Design review of an antibody Fv against an Mrr-like domain protein

The target was a restriction system protein Mrr-like N-terminal domain-containing protein from Micrococcaceae, possibly represented here by a single domain. The site lay across its helices and neighbouring strands, a surface mixing charged, aromatic and aliphatic side chains.

Target sequence: MTNAPDIAQWILDAIHKEKNVYQEAIVPRIAETFGDEWVYTNENGHPAINRDVLKSLRKLRDASVVWNREERCWSVVDAS

Starting Fv: VH: QVQLVQSGAEVKKTGSSVKVSCKASGYDFDLNVIHWVRQAPGQALEWMGHFNLVFDETKYNDKFKGRVTLTVDRSMSTAYMELSSLRSEDTAMYYCKTWYGYNAYWGQGTMVTVSS VL: DIVMTQSPDSLAVSLGERATINCKSSQSLRSKNNRQNGLTWYQQKPGQPPKLLIYWASIRSSGVPDRFSGSGSGTDFTLTISSLQAEDVAVYYCQNNLNTPYTFGQGTKVEIK

Predicted starting complex, target first:
């Protein structure tokens, strides 16, 4: 069954393929693909990802994937 | 740039089948869901079904009573919708659609005209 | 199947005035899992595919002007265009996105008075 690590891996795959993934932009895709129990609207009115998924994502990503707090976006840092 | 490019218009006879293609580019085809929606001339939009490429799972609108078959070709990043046993009321514009980024992206539409 | 009913079927509004479109679902669109309403609004101009405006009843899609807003919960939803512009002439559709089949309303045609 779908669980937080599986969704986190899917997000990581998306980040590597798309190079820039905005958290708010991927939320509807998560809901459509995995189910609406994995997303919510936070207190600021923004689409948000289940916290266990984000925790798993932090464990899975390496230094090539960076989070930009201001833009709320994951990016790939390309050494080449 | 996300693009969904559909096959060209079709003219079909009652009782035959049509297969519409939808070629995706500019996003991660294998990590997404493709929906098919149709619209008869002057009528409302009608959801036909979707293919979830993450799970290889389809769901269909039972209105079509099994006449719709959704398939994909991952090597060509192409989705297909086949509608069998065509009737005159199946005359419509057929769209594929996916969600990416902050938006939904639609194909340009494929007009299917069914005559006796 | 969830039946989506829009009102009115057509609407004529003067430039710069408010346009209000209602959508009623035959069943609650409120998700038991996350309490969000699975209600989407689309705009469709002649000869074009639909364009996403609003999802989850109230969240504007990227590039959608601030004059468009969505509200409502459960079974009763509203799309508001606060100051109608010439480019807003279109047919507007609501859609159930909670449960398959993802049914659409019949559409509301908005014209300039």
């Amino acid at each position: 069954m779908t669980n937080a690590p599986d969704i986190a891996q899917w997000i990581l795959d998306a980040i590597h393929k798309e190079k820039n993934v905005y958290q708010e932009a991927i939320v509807p895709r998560i809901a459509e693909t995995f189910g609406d129990e994995w997303v919510y609207t936070n207190e600021n009115g923004h689409p948000a990802i289940n916290r266990d998924v984000l925790k798993s994502l932090r464990k899975l990503r390496d230094a090539s994937v960076v989070w930009n707090r201001e833009e709320r976006c994951w990016s790939v840092v390309d050494a080449s | 740039q996300v693009q969904l490019v559909q096959s060209g218009a079709e003219v079909k006879k009652t009782g035959s089948s049509v297969k519409v293609s939808c070629k995706a580019s500019g996003y991660d085809f294998d990590l997404n869901v493709i929906h098919w929606v149709r619209q008869a001339p002057g009528q409302a939009l009608e959801w036909m079904g979707h293919f979830n490429l993450v799970f290889d799972e389809t769901k269909y609108n039972d209105k079509f009573k099994g006449r719709v078959t959704l398939t994909v070709d991952r090597s060509m990043s192409t989705a297909y919708m086949e509608l069998s046993s065509l009737r005159s009321e199946d005359t419509a514009m057929y769209y594929c659609k996916t969600w990416y980024g902050y938006n939904a992206y639609w194909g340009q539409g494929t007009m299917v005209t069914v005559s006796s | 199947d969830i039946v989506m009913t829009q009102s009115p079927d057509s609407l004529a509004v003067s430039l710069g005035e408010r346009a209000t479109i209602n959508c009623k679902s035959s069943q609650s669109l409120r998700s038991k899992n996350n309490r969000q309403n699975g209600l989407t609004w689309y705009q469709q101009k002649p000869g074009q595919p639909p364009k996403l405006l609003i999802y989850w009843a109230s969240i504007r899609s990227s590039g959608v002007p601030d004059r468009f807003s969505g509200s409502g919960s459960g079974t009763d939803f509203t799309l508001t265009i606060s100051s109608l512009q010439a480019e807003d002439v279109a047919v507007y559709y609501c859609q159930n996105n909670l449960n398959t089949p993802y049914t659409f309303g019949q559409g509301t045609k908005v014209e300039i008075k």

All structures and binding outcomes below were computed, not measured. Numbering is sequential along each chain. Antibody residues are marked heavy-chain or light-chain, and unmarked residues belong to the target. Each trial was built on and compared with the reference, the best design up to that point.

1. Heavy-chain N32H with light-chain Q36S was expected to strengthen the complex. In CDR-H1, histidine kept the asparagine's hydrogen bond to Arg29 and also rested against that residue, as a flat ring can against arginine. In CDR-L1, the shorter serine gave up a hydrogen bond to Thr41, while light-chain Asn34 gained a backbone bond there. Heavy-chain Asp28 also traded an unfavorable approach to Glu18 for a salt bridge with Lys17. Neither mutation could be credited alone, and both entered the reference.

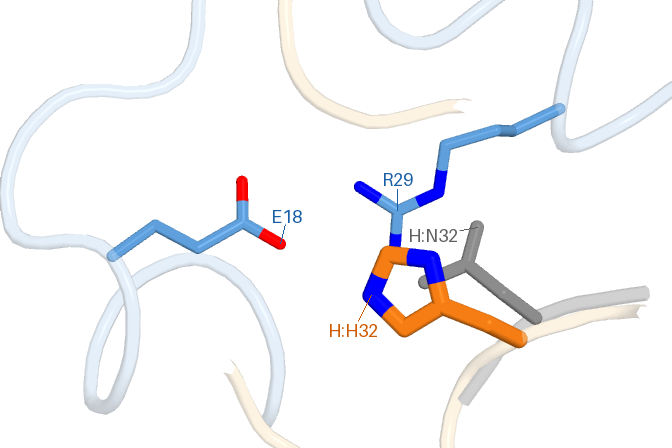
Heavy-chain N32H beside Glu18 and Arg29, with the old side chain gray, the new one orange and target residues blue. The close-ups each come from a single predicted structure, whose polar contacts are dashed; the description keeps to bonds found in a majority of the models.

2. Predicted affinity after heavy-chain Y102F/A104R improved. In CDR-H3, phenylalanine covered Tyr22, Glu24 and Ala25 as tyrosine had, so those contacts did not need the hydroxyl. The alanine had made no lasting contact, whereas arginine reached Glu32 and formed a salt bridge, a plausible but unisolated source of the gain. Both mutations were carried forward.

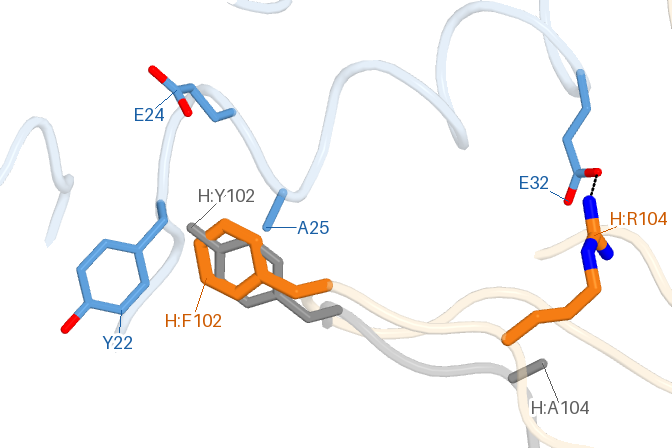
Heavy-chain Y102F/A104R with Tyr22, Glu24, Ala25 and Glu32.

3. Once heavy-chain V33Y and light-chain S36T were introduced, the modelled interaction weakened sharply. The valine had sat against Glu32 and Thr33, and the serine had only grazed Thr41. The variant could not be placed reliably, leaving its contacts unknown. Tyrosine may have been too bulky for the valine's space. The reference was retained.

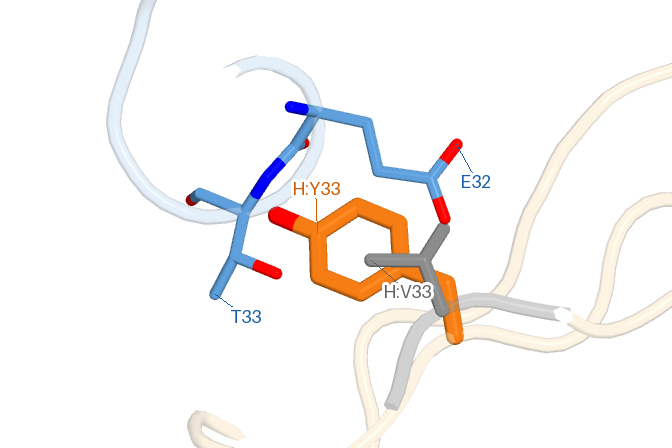
Heavy-chain V33Y laid onto the earlier design's pose, beside Glu32 and Thr33.

4. Heavy-chain F102Q with light-chain K32S was expected to weaken the complex greatly. Glutamine kept the contact with Ala25 but lost Tyr22 and Glu24, suggesting that a flexible amide was a poor substitute for the broad ring. The serine hydrogen-bonded to Asp36, which the lysine had merely brushed, but this did not rescue the pair. Neither mutation was kept.

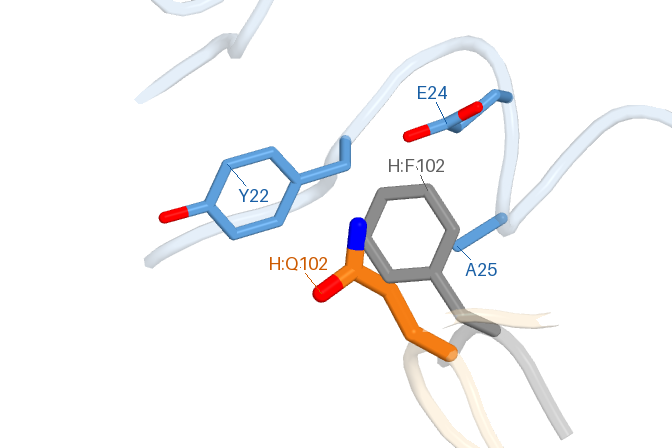
Heavy-chain F102Q with Tyr22, Glu24 and Ala25.

5. Computed affinity after heavy-chain D28T/Y100F improved. Threonine surrendered the aspartate's salt bridge to Lys17 but stayed against it, and added contact and a hydrogen bond with Glu18. Phenylalanine lay against Glu18 as tyrosine had. Removing a negative charge near that glutamate may have helped, although the mutations were not tested separately. Both joined the reference.

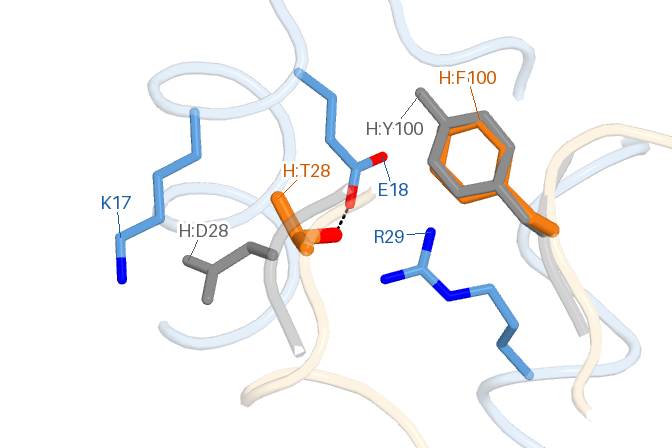
Heavy-chain D28T/Y100F with Lys17, Glu18 and Arg29.

6. With heavy-chain N52I/G101N in place, the predicted interaction became much weaker. In CDR-H2, isoleucine touched Thr33 but could not reproduce the asparagine's hydrogen bond to its backbone. Heavy-chain Leu31 lost its backbone bond to Trp10, and heavy-chain Val54 lost contact with the same residue. The new CDR-H3 asparagine, like the glycine, hardly engaged the target, though losing glycine's flexibility could also have mattered. The pair was dropped.

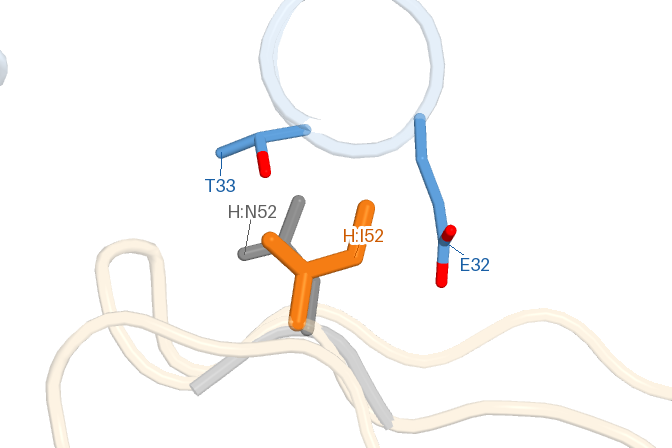
Heavy-chain N52I with Glu32 and Thr33.

7. Heavy-chain F102M with light-chain I59L was expected to weaken the complex. Methionine held Glu24 and Ala25 but lost Tyr22, while leucine in CDR-L2 met Pro47 as isoleucine had. The missing aromatic contact seemed the likelier cause, implying that hydrophobicity alone was not enough there. The reference stood.

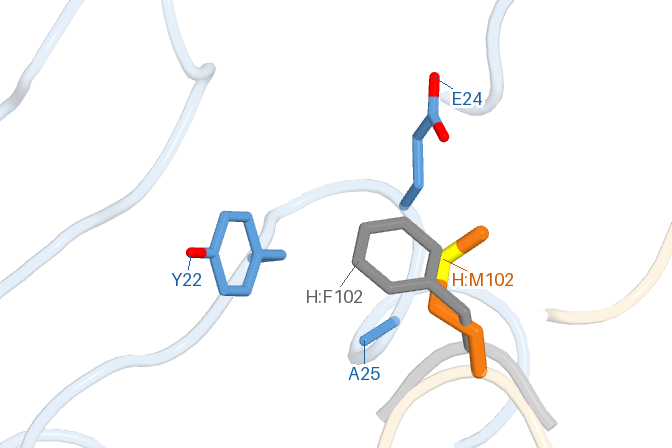
Heavy-chain F102M with Tyr22, Glu24 and Ala25.

8. Predicted affinity after heavy-chain H32Y/V54Y was reduced. Heavy-chain Tyr32 kept the histidine's interactions with Arg29, reached Trp10 and hydrogen-bonded to Glu18. Heavy-chain Tyr54 met Trp10, Thr33 and Phe34, like the valine. However, hydrogen bonds from heavy-chain Leu31 to Arg29 and heavy-chain Trp99 to Ala25 disappeared, so the larger rings may have displaced their neighbours. Neither was adopted.

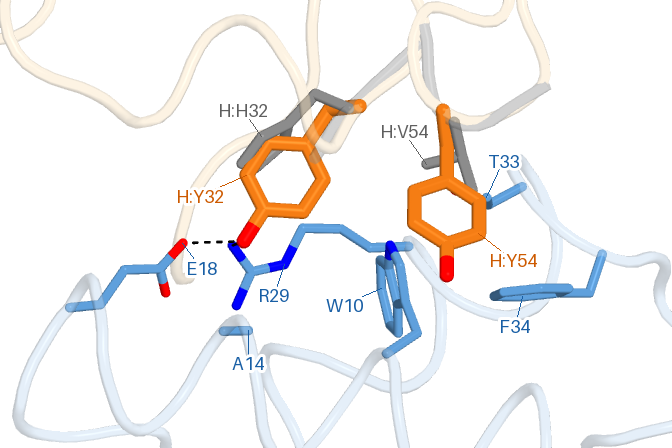
Heavy-chain H32Y/V54Y with Trp10, Glu18, Arg29, Thr33 and Phe34.

9. Once heavy-chain N52K/F102Q was introduced, the computed interaction weakened greatly. Lysine kept a hydrogen bond to the Thr33 backbone and added one to that of Glu32, but nearby heavy-chain Val33 lost Thr33 and heavy-chain Val54 lost Phe34. Glutamine again left Tyr22 and Glu24 uncovered, which might have explained the decline by itself, so the lysine's effect remained unclear. Both were discarded.

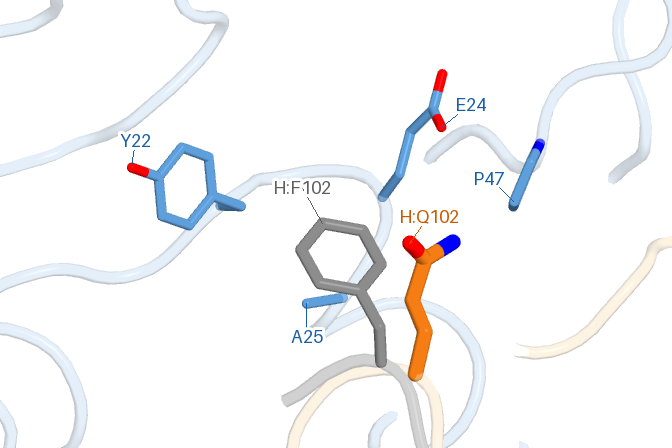
Heavy-chain F102Q with Tyr22, Glu24, Ala25 and Pro47.

10. Light-chain K32E/R35M was expected to weaken the complex. The lysine had lain at the edge of Asp36 and Glu37, while the arginine had leaned on Tyr40 and shared a backbone hydrogen bond with Thr41. Neither replacement held a stable contact. Making CDR-L1 more negative probably suited this acidic patch poorly. The reference was unchanged.

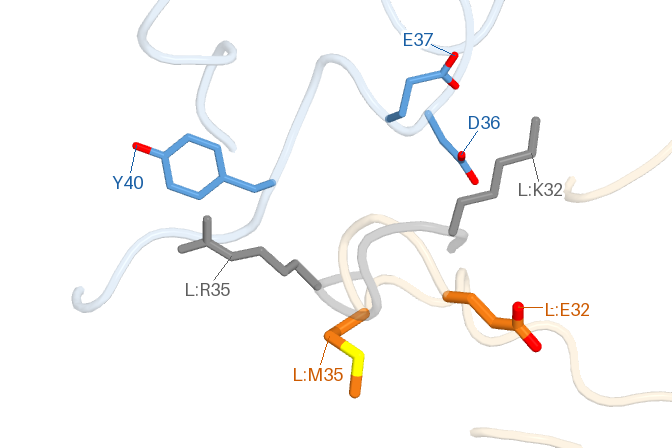
Light-chain K32E/R35M with Asp36, Glu37 and Tyr40.

11. Modelled affinity after heavy-chain G101L with light-chain S36K fell. Like the small residues they replaced, both made only glancing contacts, leucine with Tyr22 and Ala25, and lysine with Thr41, Gly45 and Pro47. Heavy-chain Trp99 and light-chain Asn33 lost their hydrogen bonds to the target backbone, suggesting that the added bulk disturbed the loops. The pair was set aside.

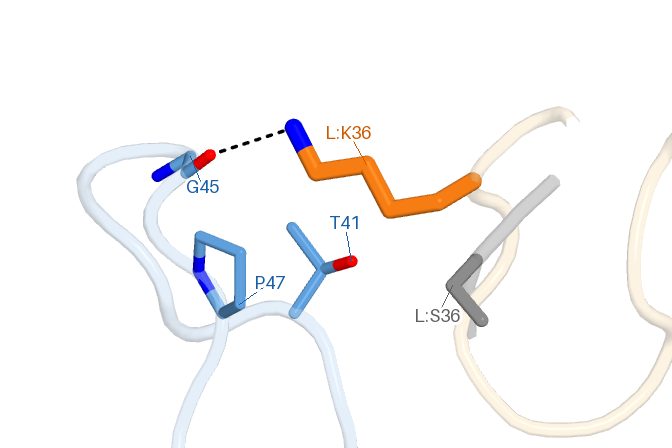
Light-chain S36K with Thr41, Gly45 and Pro47.

12. With heavy-chain W99L/F102Q introduced, the predicted interaction weakened sharply. Leucine preserved the tryptophan's contacts with Pro28 and Arg29 but had no side-chain donor for the Ala25 backbone. Glutamine once more touched only Ala25. Either missing ring could have contributed, and the reference kept both.

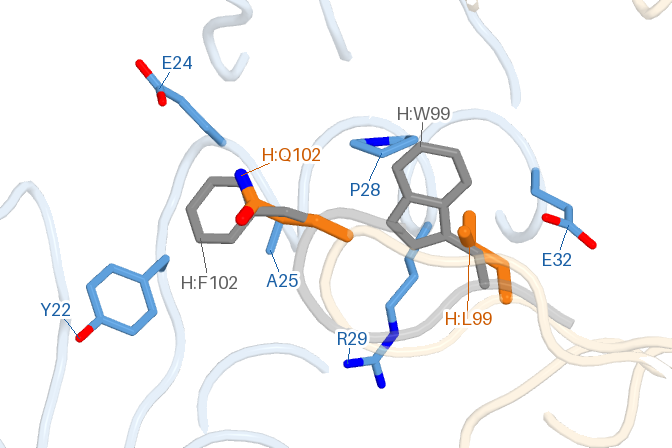
Heavy-chain W99L/F102Q with Tyr22, Glu24, Ala25, Pro28 and Arg29.

13. Heavy-chain F55L with light-chain G38L was expected to strengthen the complex. The CDR-H2 leucine retained Phe34 but released Thr33. The CDR-L1 leucine reached Asp36, where glycine had made no lasting contact, and light-chain Lys32 formed salt bridges with Asp36 and Glu37. Elsewhere, heavy-chain Leu31 gained Lys17 and heavy-chain Thr28 lost Glu18. Better seating of CDR-L1 on the acidic patch was a possible explanation, though neither mutation was isolated. Both were carried forward.

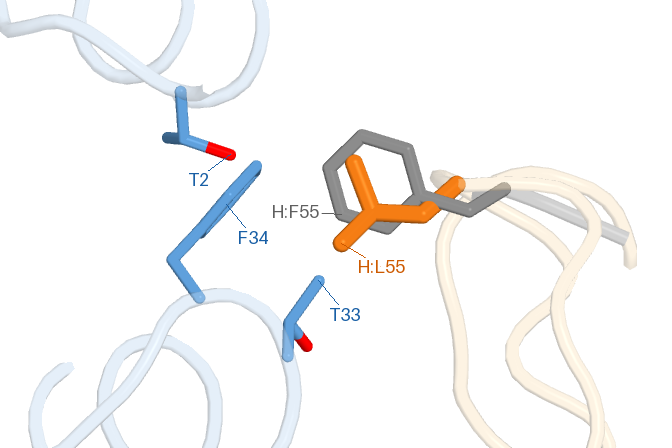
Heavy-chain F55L with Thr2, Thr33 and Phe34.

14. Predicted affinity after heavy-chain N52L with light-chain I59R was greatly reduced. Arginine kept the isoleucine's contact with Pro47, adding a salt bridge to Glu24 and a hydrogen bond to the Gly45 backbone. Leucine, however, lost the asparagine's bond to the Thr33 backbone, and heavy-chain Val33 came away from Glu32 and Thr33. As in trial 6, a nonpolar side chain appeared ill suited to this spot. Neither mutation was kept.

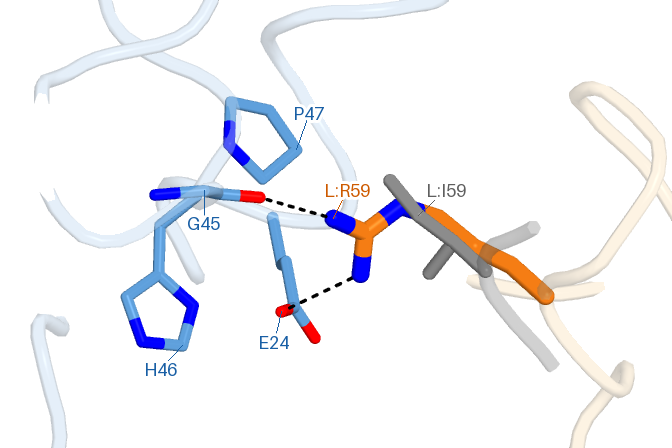
Light-chain I59R with Glu24, Gly45, His46 and Pro47.

15. Once heavy-chain L31P/F102Y was introduced, the modelled interaction became far weaker. The leucine had lain against Asp13, Ala14 and Lys17, with its backbone hydrogen-bonded to Trp10 and Arg29. Proline, which constrains the backbone, only skimmed Trp10. Tyrosine kept Tyr22 and Ala25 but lost Glu24. Proline seemed the larger problem, although tyrosine, replaced in trial 2, may have shared the cost. The reference was retained.

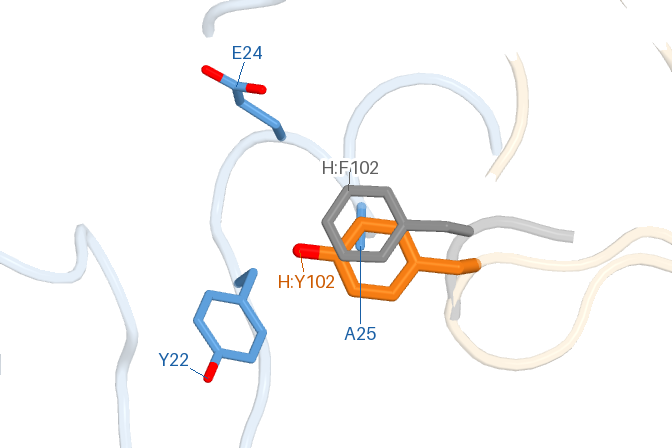
Heavy-chain F102Y with Tyr22, Glu24 and Ala25.

The best design came from trial 13 and carried heavy-chain D28T/N32H/F55L/Y100F/Y102F/A104R and light-chain Q36S/G38L. It was predicted to bind far better than the start, with a confidently modelled interface.

Final Fv: VH: QVQLVQSGAEVKKTGSSVKVSCKASGYTFDLHVIHWVRQAPGQALEWMGHFNLVLDETKYNDKFKGRVTLTVDRSMSTAYMELSSLRSEDTAMYYCKTWFGFNRYWGQGTMVTVSS VL: DIVMTQSPDSLAVSLGERATINCKSSQSLRSKNNRSNLLTWYQQKPGQPPKLLIYWASIRSSGVPDRFSGSGSGTDFTLTISSLQAEDVAVYYCQNNLNTPYTFGQGTKVEIK

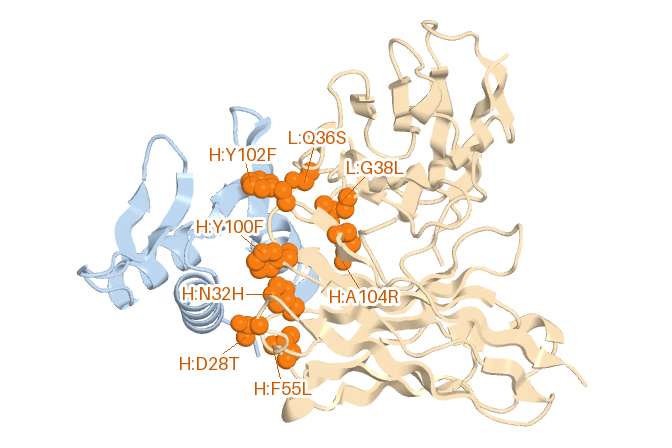
The final complex, with the target pale blue, the binder pale orange and side chains that differ from the start as orange spheres.

Because mutations came in pairs, preferences at single positions remained inferences. In the heavy chain, the predictions favored an aromatic CDR-H3, with phenylalanine at 102 against Tyr22, Glu24 and Ala25, tryptophan at 99 over Pro28 and Arg29, and phenylalanine at 100 beside Glu18, together with arginine at 104 paired with Glu32. Elsewhere in that chain they favored neutral threonine at 28, leucine at 31, histidine at 32 against Arg29, asparagine at 52 bonded to the Thr33 backbone, and aliphatic side chains at 33, 54 and 55. In the light chain, they favored lysine at 32 and leucine at 38 facing the acidic patch, arginine at 35 on Tyr40 and a small serine at 36 beside Thr41. Light-chain Trp56, never varied, covered Val27, Val39, Tyr40 and Pro47.

The predictions disfavored designs that removed the rings at heavy-chain 99 or 102, made heavy-chain 52 nonpolar, put proline at heavy-chain 31, placed tyrosine at heavy-chain 32, 33 or 54, enlarged heavy-chain Gly101 or light-chain Ser36, or stripped positive charge from CDR-L1. New contacts often failed to pay off when existing backbone hydrogen bonds were lost.